The target is ribosomal RNA small subunit methyltransferase I from Gammaproteobacteria, or possibly just one domain of it. Its binding site spans a helix, the neighboring strands and the loops around them.

Target sequence: MKQNDQTEISAGTLYIVPTPIGNLGDITQRALTVLSDADLIAAEDTRHTGMLLQHFAINARLFALHDHNEQQKADHLISRLQAGQSIALVSDAGTPLINDPGYHLVSKCREAGLKVVPSPVPVRRSQH

The starting design was a 63-residue helical minibinder: MSREELDEAFEFIKRDPELYEMFGRYMDEAAGNEELTIAEWPAQLMRFMDIGKEYLAEKERQQ

Structure prediction before any mutation:
Amino acid sequence: MKQNDQTEISAGTLYIVPTPIGNLGDITQRALTVLSDADLIAAEDTRHTGMLLQHFAINARLFALHDHNEQQKADHLISRLQAGQSIALVSDAGTPLINDPGYHLVSKCREAGLKVVPSPVPVRRSQH
Amino acid sequence: MSREELDEAFEFIKRDPELYEMFGRYMDEAAGNEELTIAEWPAQLMRFMDIGKEYLAEKERQQ
Repeated sequence: MKQNDQTEISAGTLYIVPTPIGNLGDITQRALTVLSDADLIAAEDTRHTGMLLQHFAINARLFALHDHNEQQKADHLISRLQAGQSIALVSDAGTPLINDPGYHLVSKCREAGLKVVPSPVPVRRSQH
Repeated sequence: MSREELDEAFEFIKRDPELYEMFGRYMDEAAGNEELTIAEWPAQLMRFMDIGKEYLAEKERQQ
């Protein structure tokens, strides 16, 4: 468990964290806080997510959420959420697309009644 | 390992679509059943660089 003086995220909650493609300077402070506070980071793209976490010196545990064994991986993550852990799902461009592993996880979380919190896309201004 | 060295290695891999795809499979396996701490990430990148260089050398020999 990473140490922050205060935890700013909720237990048992899946956070959807969009990350900027090709420009890490656009990531929001809120996204960095979620990534730092989460018990686990589930990545659709472990290559990009790994470099992002290295760039910001975020000491995190990274879990690959990929096509291989997607059902078992989603069930594993849901069990962690039900046990009270928080998970940040890192997606390249916002809400995962229907063919992305993250979409399946989000759908199963909602079916299980788990809390899913999307975060703002970094390129947005006050026009949400 | 310096952050500059990590950045250069990552950019080297990204420039070749086949290497980038191979790196994705490599990292997914490393982070699959066992959670990968981000402290381990640089060592995994450098281990992949050895694999990638060998792949490119063999690919060049087939031309």

All structures and binding effects here were computed, not measured, and may be mistaken.

At the start, the binder's Phe10, Tyr20 and Phe23 gathered around the target's Arg47, while its Trp41 lay against Gly50, Met51 and Gln54 on the same target helix. A binder loop carrying Glu35 and Leu36 ran along the target strand at Arg61 and Leu62. Each mutant was made from the best design so far, its parent, and compared with it.

Phe10→Lys with Tyr20→Leu was expected to weaken binding. Both binder rings had rested on the target's Arg47, and Phe10 also on Met51. The mutant could not be placed reliably on the target, perhaps because it traded aromatic cover for a smaller side chain and a positive charge near arginine.

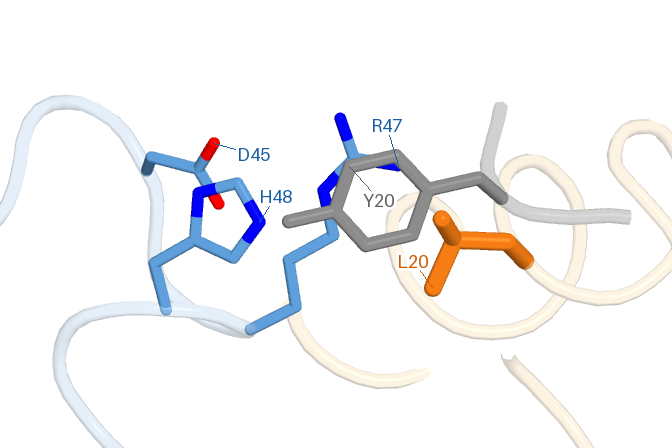
Tyr20→Leu near the target's Asp45, Arg47 and His48, with the old side chain gray, the new one orange and target residues blue. Each close-up shows one of several predicted models, with close polar atoms joined by dashes; the description keeps to bonds found in a majority of the models.

Asp7→Glu with Pro42→Ala would, on this prediction, make binding much stronger. Asp7 had only grazed the target's Met51, but the longer glutamate packed against it and hydrogen-bonded to His55. Ala42 largely gave up proline's contact with the target's Gln54, while the binder's Trp41 left Gln54 and gained a hydrogen bond to the target backbone at Thr46. Neither swap could be credited alone, and both were carried forward.

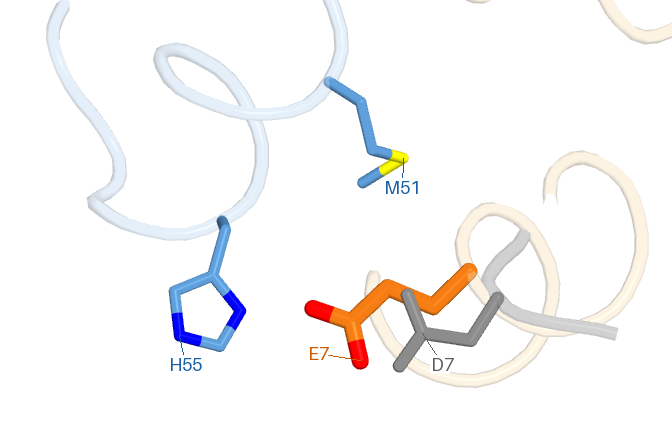
Asp7→Glu beside the target's Met51 and His55.

With Tyr20→Trp, the modelled association was favored over the parent's. Tryptophan kept the backbone hydrogen bond and packing with the target's Arg47 and extended to His48, which the binder's Phe10 and Lys14 now also reached. The broader ring probably covered this pair of side chains better. This mutant became the parent.

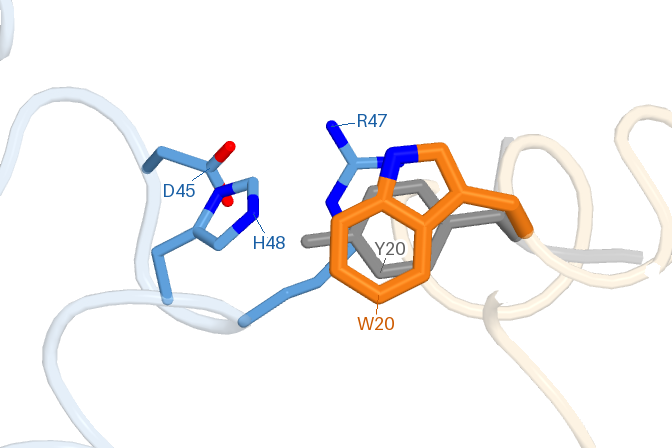
Tyr20→Trp with the target's Asp45, Arg47 and His48.

Phe10→Met, Asp28→Ser and Gly32→Asn were flagged for a possible affinity loss. Methionine held on to the target's Met51 but let go of Arg47 and His48, suggesting that a flexible chain replaced the ring poorly. Ser28 only brushed the target's His66, where aspartate had packed, and Asn32 stayed peripheral.

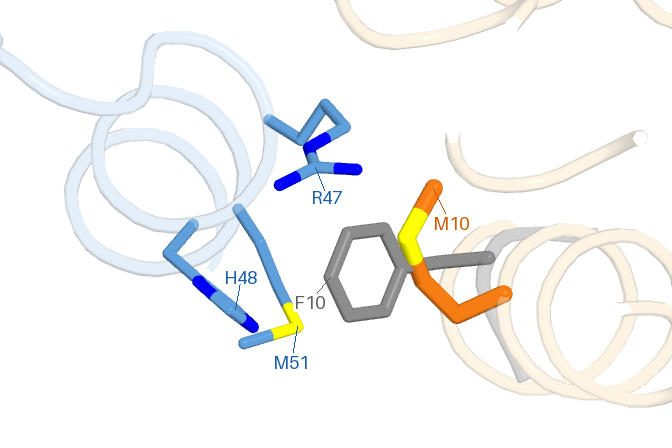
Phe10→Met near the target's Arg47, His48 and Met51.

For Arg3→Ser, Trp20→Asp and Trp41→Tyr, predicted engagement with the target faded sharply. No trustworthy complex emerged. Arg3 had hydrogen-bonded to the target backbone at His55, Trp20 had covered Arg47 and His48, and Trp41 had spanned Arg47, Gly50, Met51 and Leu62. Losing both large rings together was a plausible cause.

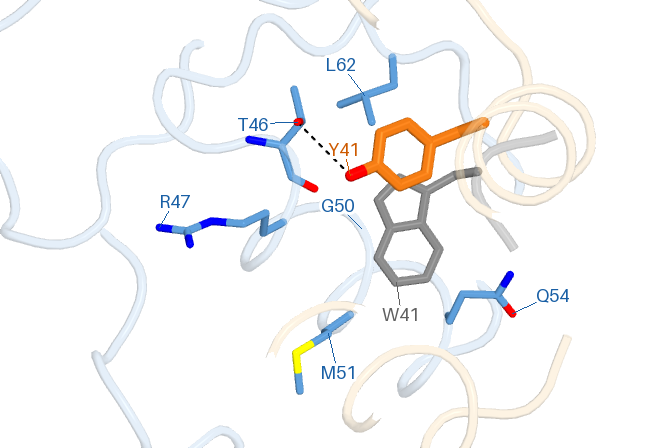
Trp41→Tyr among the target's Thr46, Arg47, Gly50, Met51, Gln54 and Leu62.

Phe23→Tyr with Glu35→Lys was expected to weaken binding. Tyr23 sat on the target's Arg47 just as phenylalanine had. Lys35, however, lost the packing on the target's Arg61 and replaced a salt bridge to Arg80 with like charges close together, making it the likelier culprit.

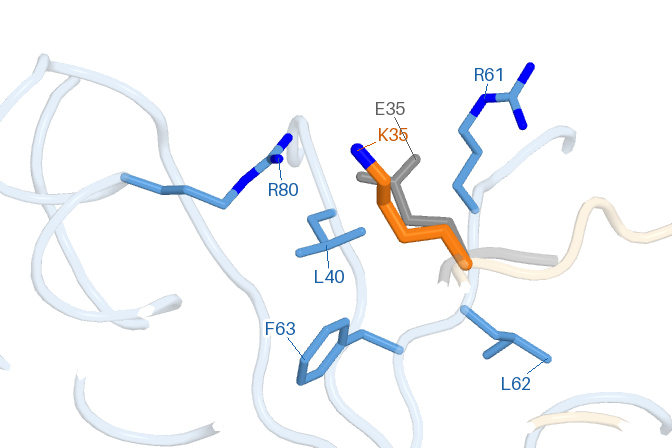
Glu35→Lys facing the target's Leu40, Arg61, Leu62, Phe63 and Arg80.

Asp28→Leu would leave predicted binding about the same. Leucine packed on the target's His66, as aspartate had, and added Asp67, while the binder's Lys14 lost its hydrogen bond to the target's His48. Position 28 apparently did not need a charge. The parent kept its aspartate.

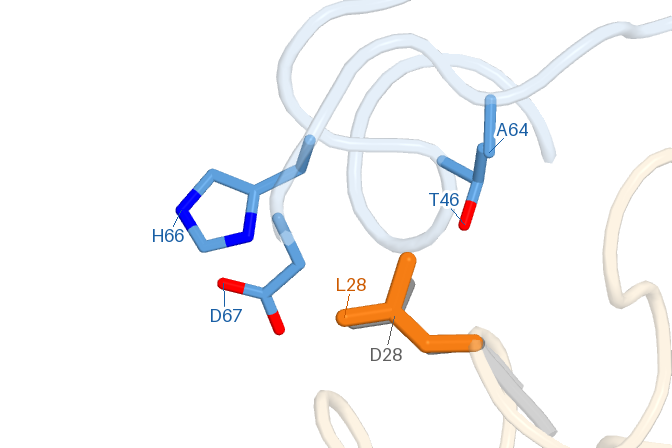
Asp28→Leu near the target's Thr46, Ala64, His66 and Asp67.

With Glu7→Leu, the computed association was on par with the parent's. Leucine could not hydrogen-bond to the target's His55 and hardly met Met51. The glutamate's contacts therefore looked dispensable, a caution against attributing the earlier gain to them. Glu7 stayed.

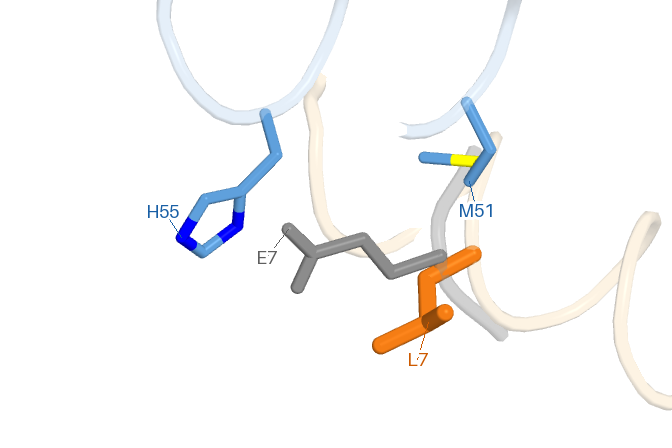
Glu7→Leu beside the target's Met51 and His55.

Glu7→Val with Lys14→Tyr raised a flag for a possible drop in affinity. Valine made no lasting contact with the target. Tyrosine preserved the hydrogen bond to the target's His48, but the binder's Phe10 no longer packed there. The new ring may have disturbed that patch, though the swaps were not tested separately.

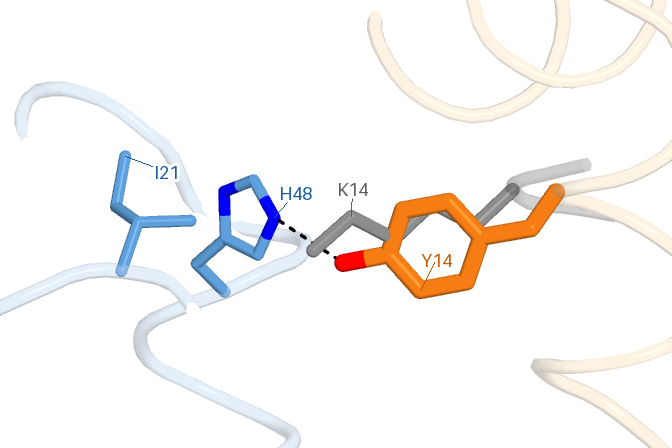
Lys14→Tyr with the target's Ile21 and His48.

For Glu7→His, Phe10→Tyr and Lys14→Thr, modelled engagement held roughly steady. His7 and Thr14 both fell out of contact, and Tyr10 retained only the target's Met51. New contacts from the binder's Met1 to the target's Gln54, and from its Leu6 to Met51, may have compensated. The parent was retained.

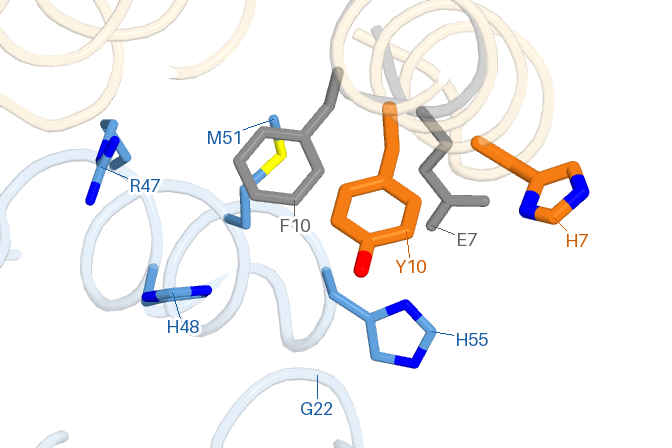
Phe10→Tyr and Glu7→His near the target's Gly22, Arg47, His48, Met51 and His55.

Glu7→Lys, Glu34→Arg and Glu35→Lys were expected to weaken binding greatly. Lys7 lost the target's Met51 and His55, Arg34 remained at the fringe, and Lys35 again put a positive charge beside the target's Arg80. Reversing these acidic residues probably suited such an arginine-rich site badly.

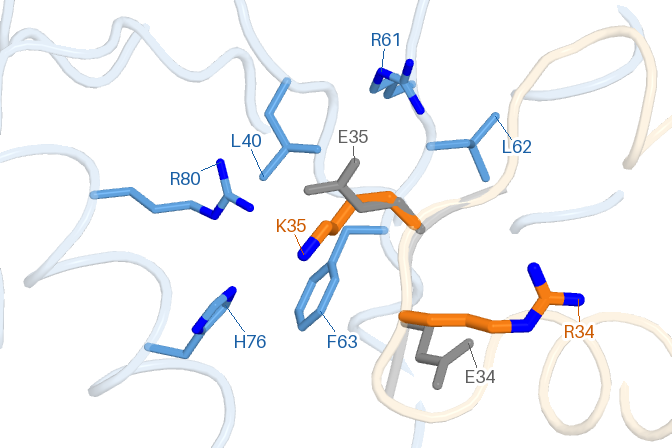
Glu35→Lys and Glu34→Arg by the target's Leu40, Arg61, Leu62, Phe63, His76 and Arg80.

Arg3→Gln, Glu35→Pro and Gln44→His would, on this prediction, make binding stronger. Gln3 packed on and hydrogen-bonded to the target's Gln54, where arginine had bonded to the backbone of His55. Pro35 gave up the salt bridge to the target's Arg80 but kept Leu40 and Arg61 and added Phe63, and its ring may have stiffened the binder loop. Position 44 had no stable contact before or after. The binder's Asp28 also gained a hydrogen bond to the target's Thr46, while Glu7 lost its contacts. All three swaps entered the new parent, with the credit unresolved.

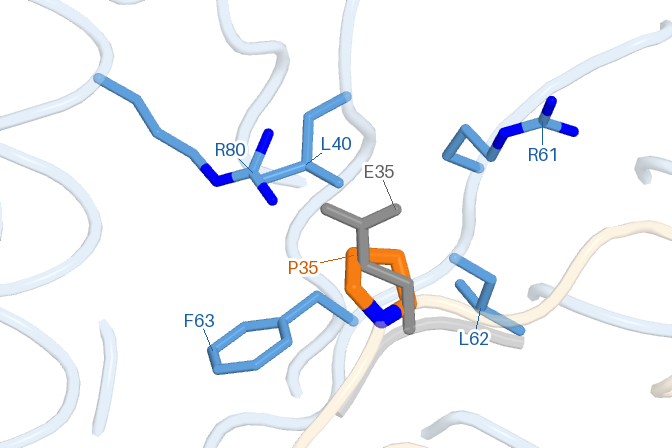
Glu35→Pro against the target's Leu40, Arg61, Leu62, Phe63 and Arg80.

With Phe23→Val, Glu34→Gly and Leu45→Phe, the predicted association was strongly disfavored relative to the parent's. The short valine scarcely reached the target's Arg47, removing part of its aromatic cover. Gly34 stayed marginal, and Phe45 lost leucine's faint contact with the target's Met51. Those two swaps might also have unsettled the binder's own fold.

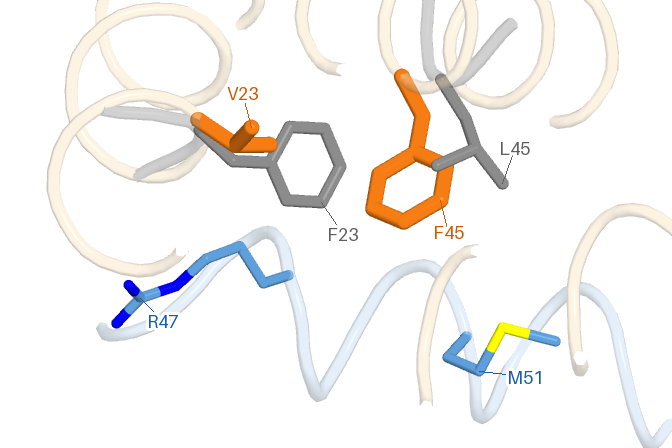
Phe23→Val and Leu45→Phe near the target's Arg47 and Met51.

Trp20→Asp was flagged for a possible large loss of affinity. Aspartate kept the backbone hydrogen bond to the target's Arg47 and even formed a salt bridge with it. But the packing on Arg47 and His48 vanished, and the binder's Phe10 and Lys14 lost His48 too. This lone swap suggested that a broad ring was worth far more here than a complementary charge.

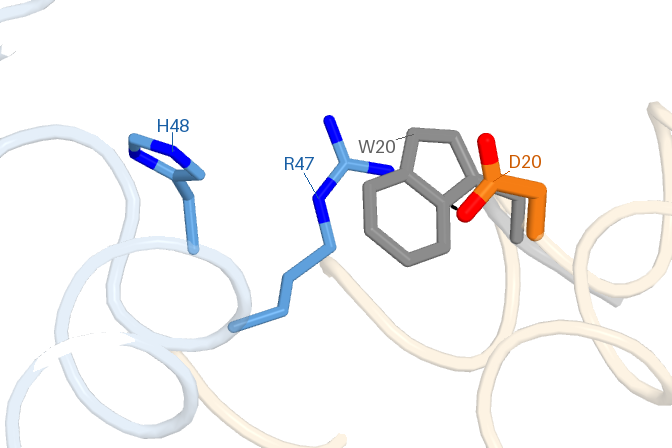
Trp20→Asp beside the target's Arg47 and His48.

For Asp28→Asn with Gly32→Tyr, computed engagement faded. Asparagine kept the target's Thr46 and His66 but lost Ala64. Tyr32 packed on the target's Asn69 and Lys73 and made a backbone hydrogen bond to Lys73, where glycine had hardly made contact. The contacts did not readily explain the decline, though the loop may have needed glycine's flexibility.

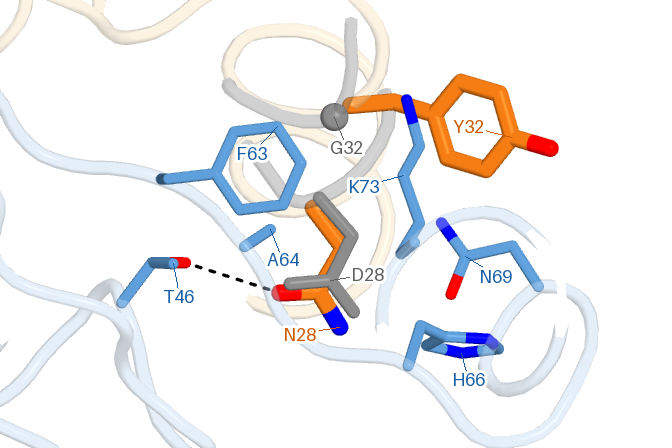
Asp28→Asn and Gly32→Tyr with the target's Thr46, Phe63, Ala64, His66, Asn69 and Lys73.

Glu21→Leu, Gly32→Lys and Glu34→Lys were expected to weaken binding substantially. All three positions only skimmed the target before and after, so their contacts explained little. The mutant did shed negative charge near the target's Arg47, bring a lysine toward its Lys73 and lose the loop glycine, any of which could have mattered.

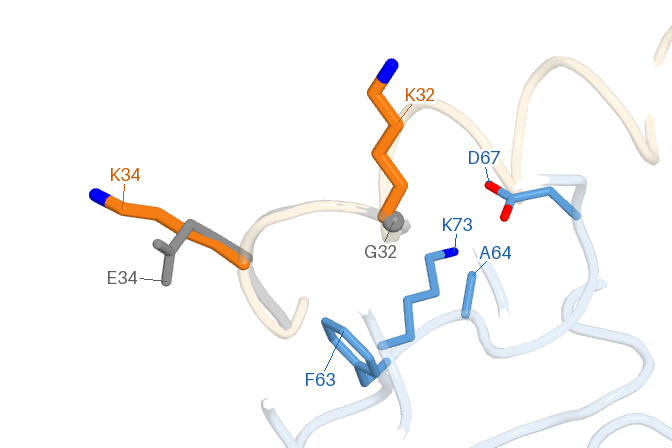
Gly32→Lys and Glu34→Lys near the target's Phe63, Ala64, Asp67 and Lys73.

Gly24→Glu, Leu36→Gln and Trp41→Ser would make predicted binding much weaker. The mutant found no dependable position on the target. Gly24 had sat at the edge of the target's Arg47, and Leu36 had paired backbone to backbone with Leu62. Serine could hardly replace Trp41's wide footprint, making that swap the leading suspect.

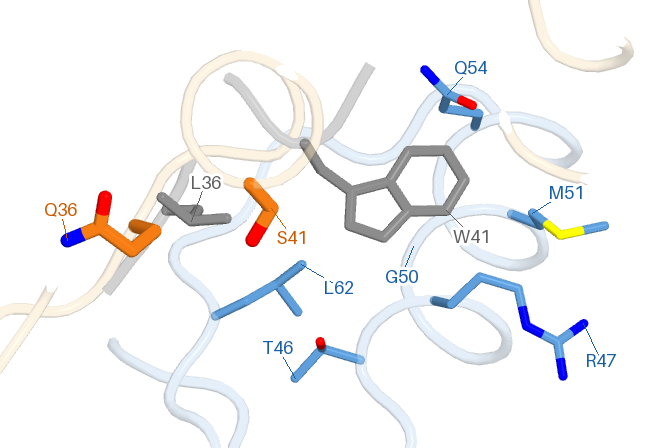
Trp41→Ser and Leu36→Gln with the target's Thr46, Arg47, Gly50, Met51, Gln54 and Leu62.

With Gln3→Leu and Leu6→Tyr, the modelled association roughly matched the parent's. Leu3 exchanged a hydrogen bond to the target's Gln54 for packing on both Gln54 and His55, and Tyr6 rested on Gln54 as leucine had. The binder's Glu7 regained the target's Met51 and His55. This end of the helix seemed tolerant, and neither swap was kept.

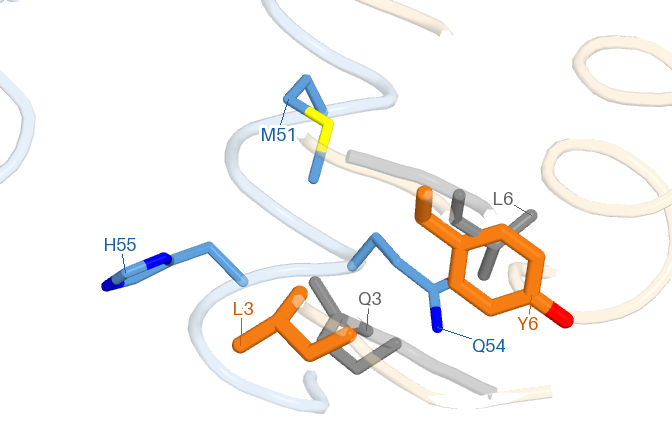
Gln3→Leu and Leu6→Tyr by the target's Met51, Gln54 and His55.

The best design overall carried Arg3→Gln, Asp7→Glu, Tyr20→Trp, Glu35→Pro, Pro42→Ala and Gln44→His. It was predicted to bind far better than the starting design, with a confidently modelled interface.

Final sequence: MSQEELEEAFEFIKRDPELWEMFGRYMDEAAGNEPLTIAEWAAHLMRFMDIGKEYLAEKERQQ

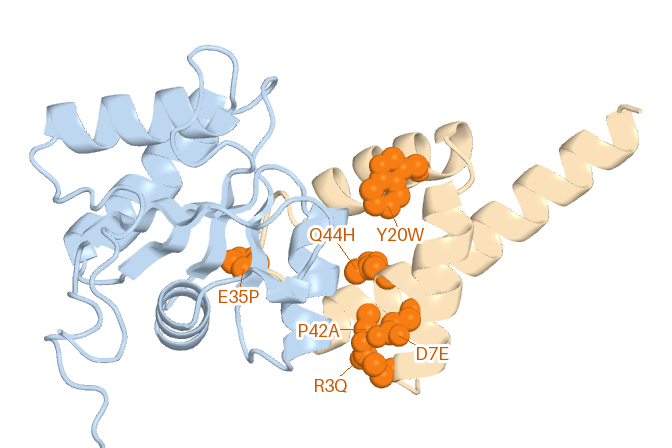
The whole final complex, with the target pale blue, the binder pale orange and side chains that differ from the start as orange spheres.

The predictions favored aromatic cover around the target's Arg47, His48 and Met51. The clearest evidence was at binder position 20, where tryptophan beat tyrosine and aspartate fell far behind. Phe10, Phe23 and Trp41 completed that cover, and mutants that stripped or shrank those rings fared worse, though always alongside other swaps.

Along the target's strands, the predictions favored a compact, uncharged Pro35 against Leu40, Arg61 and Phe63, with the backbones of the binder's Ala31 and Leu36 bonded to the target's Ala64 and Leu62. Binder positions 3, 6, 7 and 28 each accepted more than one kind of side chain. The changes to avoid, on these predictions, were added positive charge in the loop at positions 32, 34 and 35, replacement of Gly32, and above all trading the broad ring at position 20 for a salt bridge.